Fitting an antibody to a protein adenylyltransferase

This site on a protein adenylyltransferase mixes oily side chains with charged ones and exposed backbone. A binder has to cover the nonpolar surface while finding partners for any polar groups it cuts off from water.

Target sequence: MENLTKEIILEEIEKNKQTLKKLGVKTLTLFGSFARDEQKKSSDIDFLVEFEEGRGLFDDYMGALHFLEELFNKKIDLVKPHLVKNALKPYILEGVKYDTKI

Starting antibody Fv, heavy and light variable domains: VH: EVQLVQSGAEVKKPGSSVKVSCKASGGTFSSSAFSWVRQAPGQGLEWMGGISPKLGTTNYAQKFQGRVTITADESTSTAYMELSSLRSEDTAVYYCARHPGPFFIEIDSWGQGTLVTVSS VL: NFMLTQPHSVSESPGKTVTISCTRSRGDIGPYEVYWYQQRPGSAPTTVIYRDDERPSGVPDRFSGSIDSSSNSASLTISGLKTEDEADYYCQSRDPSYDGLVFGGGTKLTVL

Structure prediction before any mutation:
Amino acid sequence: MENLTKEIILEEIEKNKQTLKKLGVKTLTLFGSFARDEQKKSSDIDFLVEFEEGRGLFDDYMGALHFLEELFNKKIDLVKPHLVKNALKPYILEGVKYDTKI
Amino acid sequence: EVQLVQSGAEVKKPGSSVKVSCKASGGTFSSSAFSWVRQAPGQGLEWMGGISPKLGTTNYAQKFQGRVTITADESTSTAYMELSSLRSEDTAVYYCARHPGPFFIEIDSWGQGTLVTVSS
Amino acid sequence: NFMLTQPHSVSESPGKTVTISCTRSRGDIGPYEVYWYQQRPGSAPTTVIYRDDERPSGVPDRFSGSIDSSSNSASLTISGLKTEDEADYYCQSRDPSYDGLVFGGGTKLTVL
Repeated sequence: MENLTKEIILEEIEKNKQTLKKLGVKTLTLFGSFARDEQKKSSDIDFLVEFEEGRGLFDDYMGALHFLEELFNKKIDLVKPHLVKNALKPYILEGVKYDTKI
Repeated sequence: EVQLVQSGAEVKKPGSSVKVSCKASGGTFSSSAFSWVRQAPGQGLEWMGGISPKLGTTNYAQKFQGRVTITADESTSTAYMELSSLRSEDTAVYYCARHPGPFFIEIDSWGQGTLVTVSS
Repeated sequence: NFMLTQPHSVSESPGKTVTISCTRSRGDIGPYEVYWYQQRPGSAPTTVIYRDDERPSGVPDRFSGSIDSSSNSASLTISGLKTEDEADYYCQSRDPSYDGLVFGGGTKLTVL
């Protein structure tokens, strides 16, 4: 049984950069309770995702979502920044603590 | 005030195609986005896809990918939806819906709906 | 995939309060705006709540919207029910797999 932390999550993302790149992922940023070290055992893992230009629709998005769910054995909330409600944009887009350049 | 006027009802045979038009008046066509939403008899609303002329994008729900084509003609302020390989299950009212900005978010206007009946 | 689940039907007496739920099956409901539409038979839908909890001009203040992150759901609440409120109600949010929309299955409100 695995006790996930932001450090473990970032390490696993680094190990799997090439798989994420093949899925069209340009940037993957951890936010939410795991980024704040406030996670509970039931917590979903929250990521912001940016895809390469011309990528990120159904096959890419679902592929990335499925891959991350299997990698961490947890529910993943995979959020595209441009779809986020305006009230949340300042907190998510400007206050995001972690990202992975791919 | 934005108004969306759709083309009239159609009766189609299985295997054929239908193209529904949606003429927008009022507002700015090129800075808006347009969605197509259908409703089968006694059923709920189902988003089919949409077009954003300003962003140059056309997005389709997976269920309709490969059968639906959504286009826009800025010179006539008209959006179109064409559904091919029609089946009896495609019998529905087809609505166009306008988004005031270029993203598929808020709907601020609905067309009157176009009944498409597919019967053998 | 990204479904919004609503009760098929609800009913309540005039003057009472009803709440219609809208539960997101995948992903967090919080990042995306939720809209609510009323549809009477033979008519196009009309907006009764936009951006989670805002009312368009002309919608009575007895209509209200809310988000409950703990149940991953949105709610439409109609207080002081009137017979004219009898209609189908749909929630709508975003589907990130298409950069598009998803509608709930709809709820038939009967006012008895």

All structures and binding effects here are computed, not measured. Numbering is sequential along each chain, and binder residues are marked heavy or light. Each round is compared with the working design, the best one so far.

Round 1. Problem: Light P31, in CDR-L1, shares a backbone-to-backbone hydrogen bond with target K85. Does light P31E weaken or strengthen predicted binding? Solution: It weakens it greatly, and the starting design stays. No reliable bound structure emerges. The acid may be poorly suited to the nonpolar target side chains nearby.

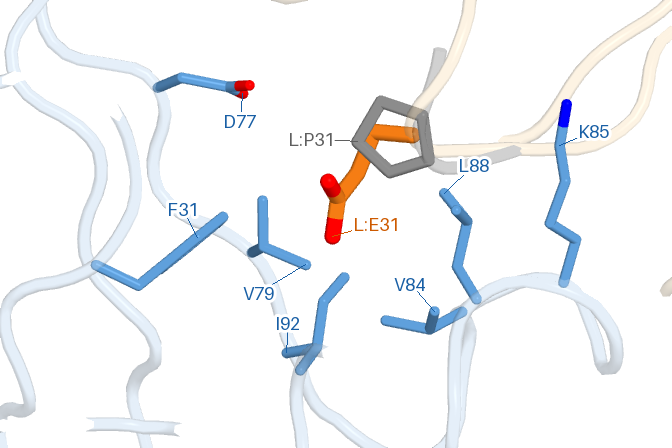
Light P31E overlaid on the earlier pose near target V79, V84 and K85, with the old side chain gray, the new one orange and target residues blue. Here and below, any dashes link polar atoms that lie close in one sampled model; the description keeps to bonds found in a majority of the models.

Round 2. Problem: Light Y98, in CDR-L3, rests against target F58. Is light Y98W predicted to bind better than, worse than or the same as the working design? Solution: About the same, so tyrosine stays. Tryptophan only grazes target L57, which suggests that the tyrosine's particular fit is not essential.

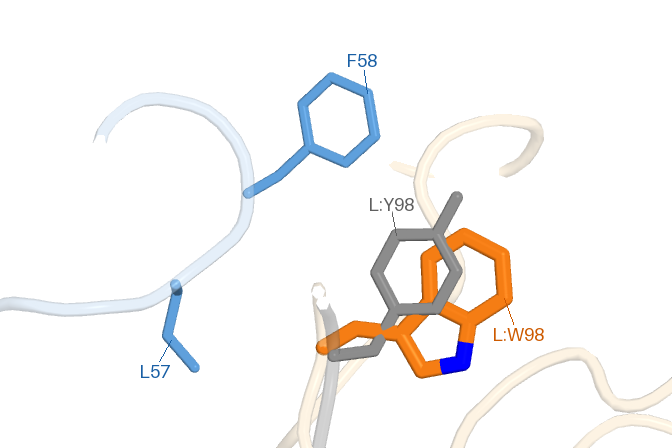
Light Y98W beside target L57 and F58.

Round 3. Problem: Light G27, in CDR-L1, just brushes target D77. Is the antibody expected to bind better with light G27T? Solution: No, far worse, and glycine stays. The variant cannot be placed with confidence. Perhaps the loop needs glycine's small size or backbone freedom, both of which threonine lacks.

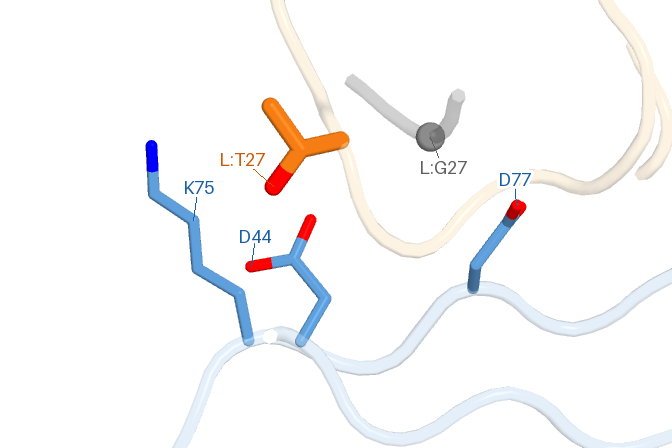
Light G27T overlaid on the earlier pose near target D44, K75 and D77.

Round 4. Problem: Light D52, in CDR-L2, forms a salt bridge with target K85. True or false: light D52Q strengthens predicted binding. Solution: False; it gets much weaker, and the change is dropped. The new contacts are uncertain, but glutamine is neutral, so losing the lysine's charge partner is a likely cause.

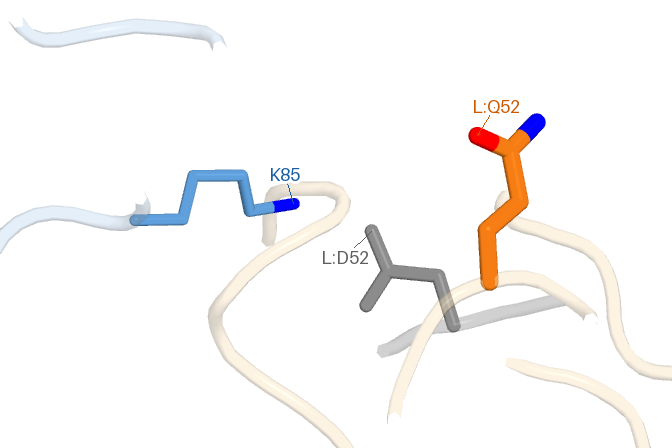
Light D52Q overlaid on the earlier pose beside target K85.

Round 5. Problem: Light E33, in CDR-L1, lies against target K85. Relative to the working design, is light E33W modelled as a tighter or a looser binder? Solution: Much looser, so glutamate stays. No dependable complex results. Tryptophan removes a negative charge near the lysine and may also crowd that target loop.

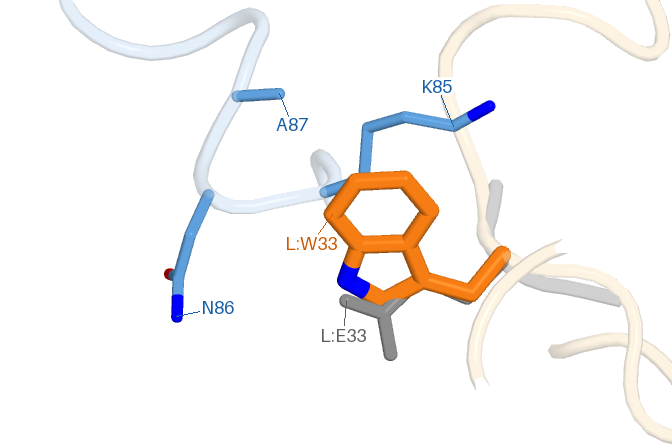
Light E33W overlaid on the earlier pose near target K85, N86 and A87.

Round 6. Problem: Light D99, in CDR-L3, makes a salt bridge with target K80 and a hydrogen bond to target H82. Up, down or flat: where does light D99R send predicted binding? Solution: Sharply down, and aspartate stays. The bound arrangement is unresolved, but arginine probably turns attraction to the lysine into repulsion.

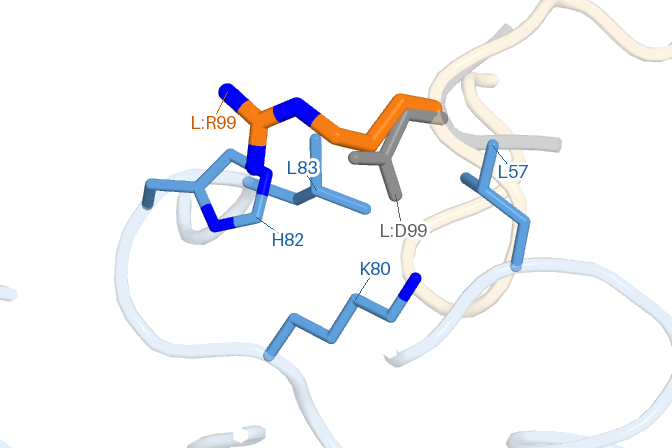
Light D99R overlaid on the earlier pose near target K80 and H82.

Round 7. Problem: Light P31 and E33 both meet target K85, while light P96, in CDR-L3, sits against target Y61 and hydrogen-bonds through its backbone to target K80. Does light P31E/E33F/P96Y weaken or strengthen computed binding? Solution: It weakens it severely, and none of the changes is kept. There is no trustworthy structure to inspect. Light P31E is damaging alone, so the effects of the other two cannot be read here.

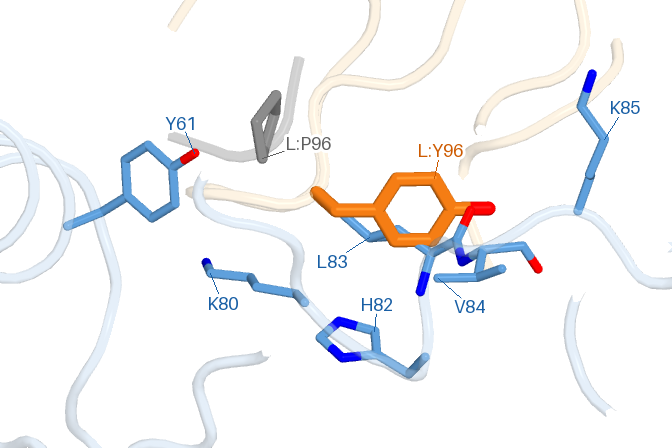
Light P96Y overlaid on the earlier pose near target Y61, K80 and L83.

Round 8. Problem: Light P96 touches target Y61 and K80, light Y98 meets target F58, and light D99 pairs with target K80 and H82. Is light P96L/Y98G/D99K predicted to bind better, worse or the same? Solution: Far worse, so the working design stands. The variant has no convincing placement. Putting lysine opposite target K80 plausibly causes repulsion, though any of the three changes could contribute.

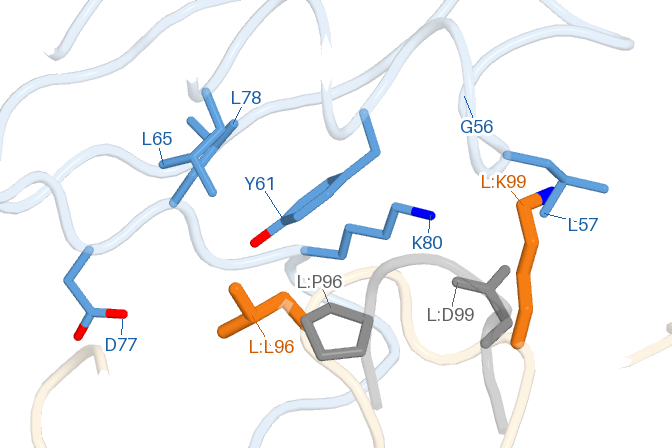
Light D99K and P96L overlaid on the earlier pose near target L57, Y61 and K80.

Round 9. Problem: Light P96 contacts target Y61 and offers its backbone to target K80. Is the antibody expected to bind better with light P96I alone? Solution: No, much worse, and proline stays. No clear binding geometry emerges. Isoleucine is also nonpolar, so proline's compact ring and its restraint on the loop may be what matter.

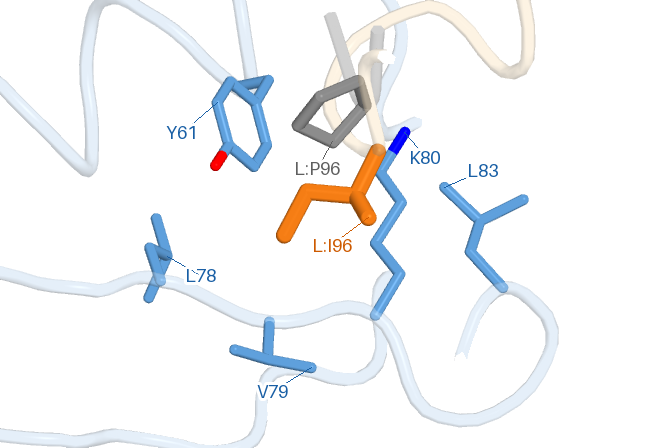
Light P96I overlaid on the earlier pose near target Y61, V79 and K80.

Round 10. Problem: Light P31 holds target K85 by a hydrogen bond between their backbones. True or false: light P31I strengthens predicted binding. Solution: True, it improves greatly, and this becomes the working design. Isoleucine keeps the bond and nestles against target V79 and V84, so nonpolar burial probably explains the gain. Light D28 also stops pressing on target D77 and no longer lies close to target D46, which may ease repulsion.

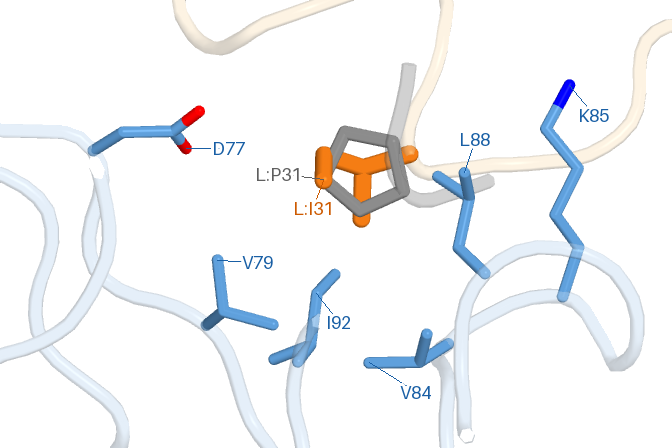
Light P31I among target V79, V84, K85, L88 and I92.

Round 11. Problem: Light S97, in CDR-L3, shares a backbone hydrogen bond with target F58 and fits against the target's helical F58, Y61 and M62. Is light S97M modelled as tighter or looser than the working design? Solution: Looser, so serine stays. Methionine makes the same contacts, which leaves the loss unexplained.

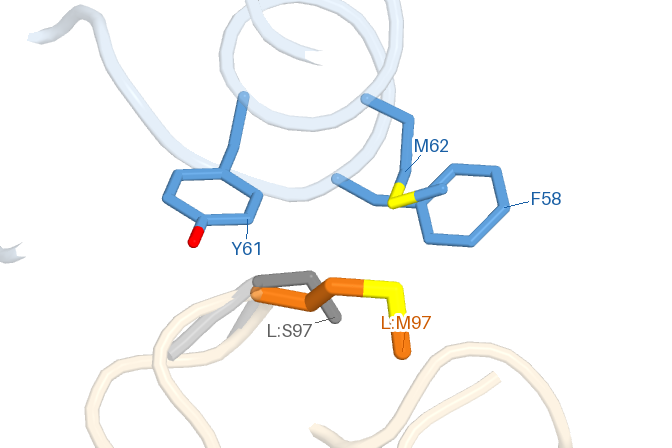
Light S97M beside target F58, Y61 and M62.

Round 12. Problem: Heavy F103, in CDR-H3, leans on target H82; light I31 contacts target V79, V84 and K85; and light Y98 now only skims target L57 and F58. Is predicted binding up, down or flat with heavy F103Y plus light I31L/Y98I? Solution: Up, and all three enter the working design. Heavy Y103 scarcely reaches target H82, light L31 keeps target V79 and the backbone bond but loses target V84, and light I98 settles on target F58. Light D99 gains contact with target L57 but loses its bond to target H82, and light S97 stops packing against target F58. No single change can be credited.

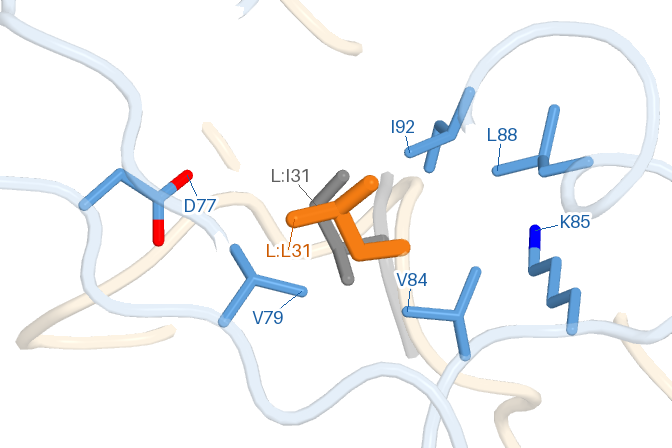
Light I31L among target D77, V79, V84 and K85.

Round 13. Problem: Light D99 now lies against target L57 and K80, keeping its salt bridge to the lysine. Does light D99I weaken or strengthen computed binding? Solution: It weakens it greatly and is dropped. The complex is again uncertain. Since neutral and positive replacements both fare badly, the negative charge itself seems important.

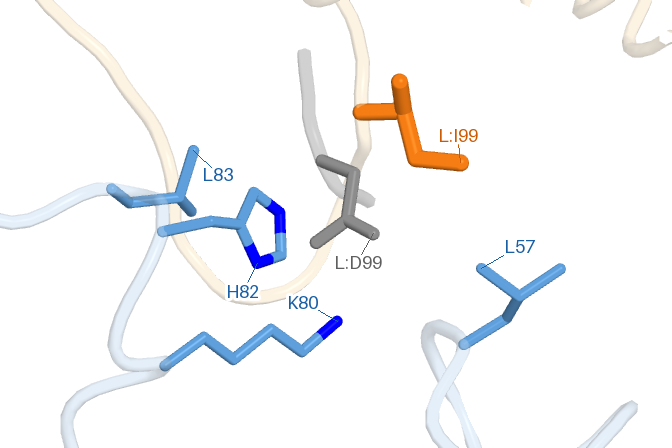
Light D99I overlaid on the earlier pose near target L57, K80 and H82.

Round 14. Problem: Light R26, in CDR-L1, lies along target L65 and forms a salt bridge with target E69. Light G27 grazes target D77, and light S97 bonds to the backbone of target F58 while touching target Y61 and M62. Is light R26T/G27P/S97G predicted to bind better, worse or the same? Solution: Far worse, and nothing is carried forward. Without a reliable structure, a lost salt bridge and altered loop flexibility are both plausible causes.

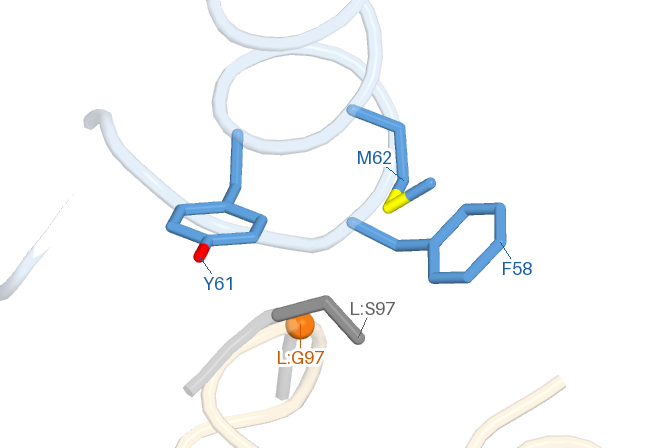
Light S97G overlaid on the earlier pose near target F58, Y61 and M62.

Round 15. Problem: Light R26 spans target L65 and E69 on a helix. Is the antibody expected to bind better with light R26S alone? Solution: No, far worse, so arginine stays. Serine makes no consistent contact with the target, probably because it lacks both the reach and the charge.

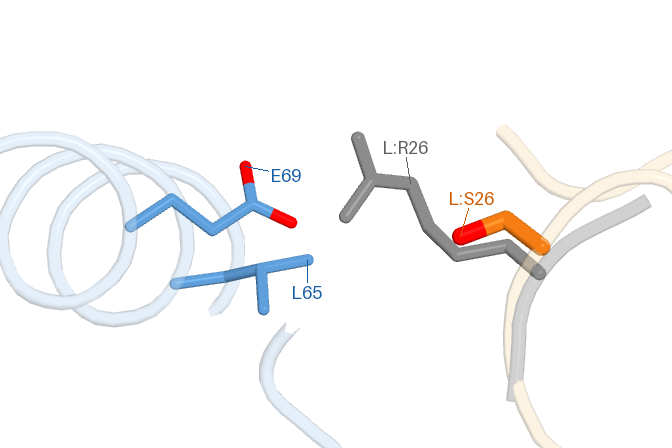
Light R26S beside target L65 and E69.

Round 16. Problem: Light R94, in CDR-L3, presses on target L83. True or false: light R94A strengthens predicted binding. Solution: True, it improves, and the change joins the working design. Alanine still touches target L83, and heavy I105 now does too. Light L31 gains contact with target D77, and light E33 hydrogen-bonds to the backbone of target N86. Removing a bulky, charged side chain may let neighbouring residues fit more closely.

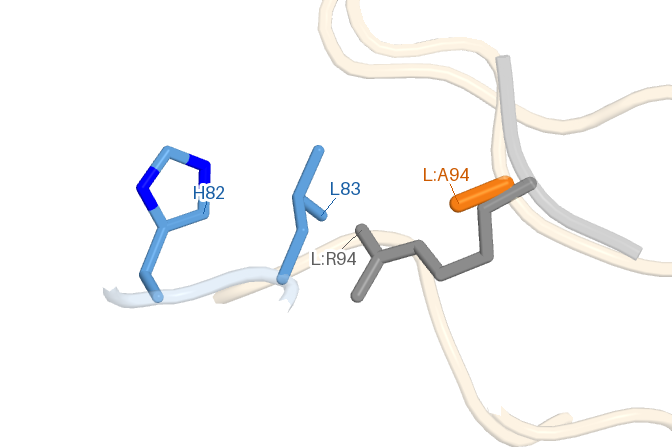
Light R94A beside target H82 and L83.

Round 17. Problem: Heavy P102, in CDR-H3, has no lasting contact with the target. Is heavy P102E modelled as a tighter or a looser binder? Solution: Neither; predicted affinity roughly matches the working design, and proline stays. Glutamate also finds no partner, which probably explains why little changes.

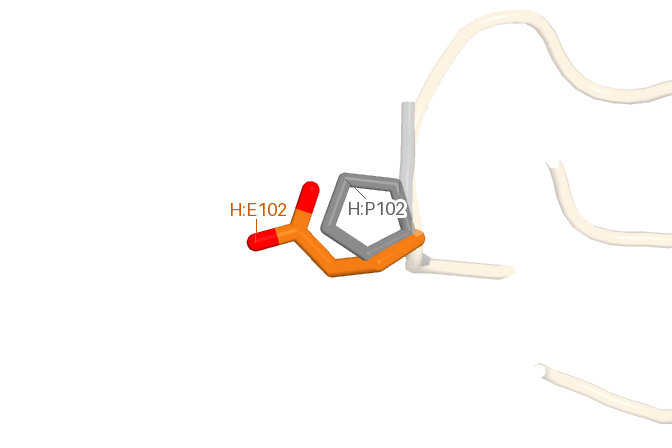
Heavy P102E, with no target residue near enough to draw.

Round 18. Problem: Light D28, in CDR-L1, hydrogen-bonds through its backbone to target D77, with the two acids close together. Is predicted binding up, down or flat with light D28Y? Solution: Essentially flat, so aspartate stays. Tyrosine retains the bond and removes the like-charge pairing, suggesting that this repulsion costs little or that tyrosine brings an offsetting cost.

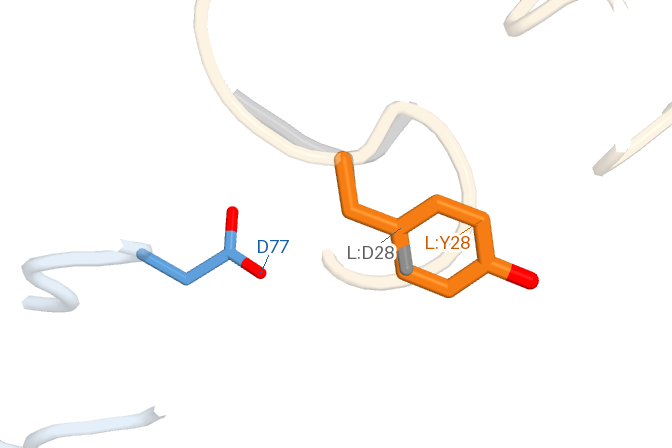
Light D28Y beside target D77.

The best design overall is the one from round 16, which is predicted to bind far better than the start. It differs from the start by heavy F103Y and light P31L/R94A/Y98I.

Final sequence: VH: EVQLVQSGAEVKKPGSSVKVSCKASGGTFSSSAFSWVRQAPGQGLEWMGGISPKLGTTNYAQKFQGRVTITADESTSTAYMELSSLRSEDTAVYYCARHPGPYFIEIDSWGQGTLVTVSS VL: NFMLTQPHSVSESPGKTVTISCTRSRGDIGLYEVYWYQQRPGSAPTTVIYRDDERPSGVPDRFSGSIDSSSNSASLTISGLKTEDEADYYCQSADPSIDGLVFGGGTKLTVL

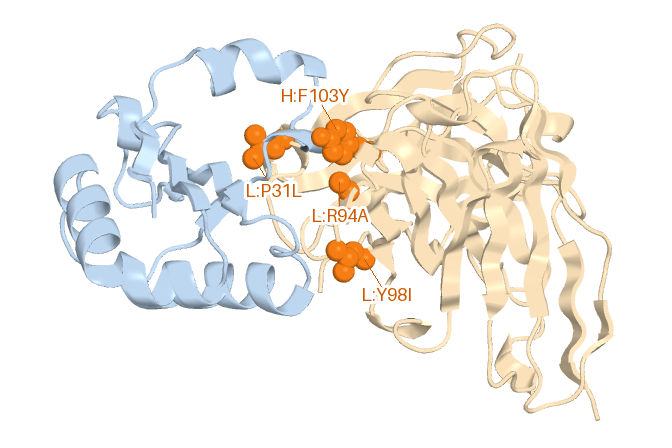
The whole final complex, with the target pale blue, the binder pale orange and the side chains that differ from the start as orange spheres.

What does this target want from a binder? The predictions favor an interface carried mainly by the light chain, with complementary charges at three places: light R26 for target E69, light D52 for target K85, and light D99 for target K80. Neutral replacements at each bring large predicted losses. Glutamate is also favored over tryptophan at light 33, beside target K85 and N86.

Between these charges, the predictions favor well-sized nonpolar side chains. Light 31 suits isoleucine, or leucine in the combination tested, with its backbone bonded to target K85. Light 94 does better with alanine than arginine against target L83. Facing the target helix that bears F58, Y61 and M62, the preference is for proline at light 96 and a small serine at light 97. Light 98 appears to accept several large hydrophobic residues, while the changes tried at light 28 and heavy 102 make little difference.

The predictions argue against neutralizing or reversing the paired charges, placing an acid at light 31, lengthening light S97 to methionine, or replacing light G27 or P96, which probably help hold the loops in shape.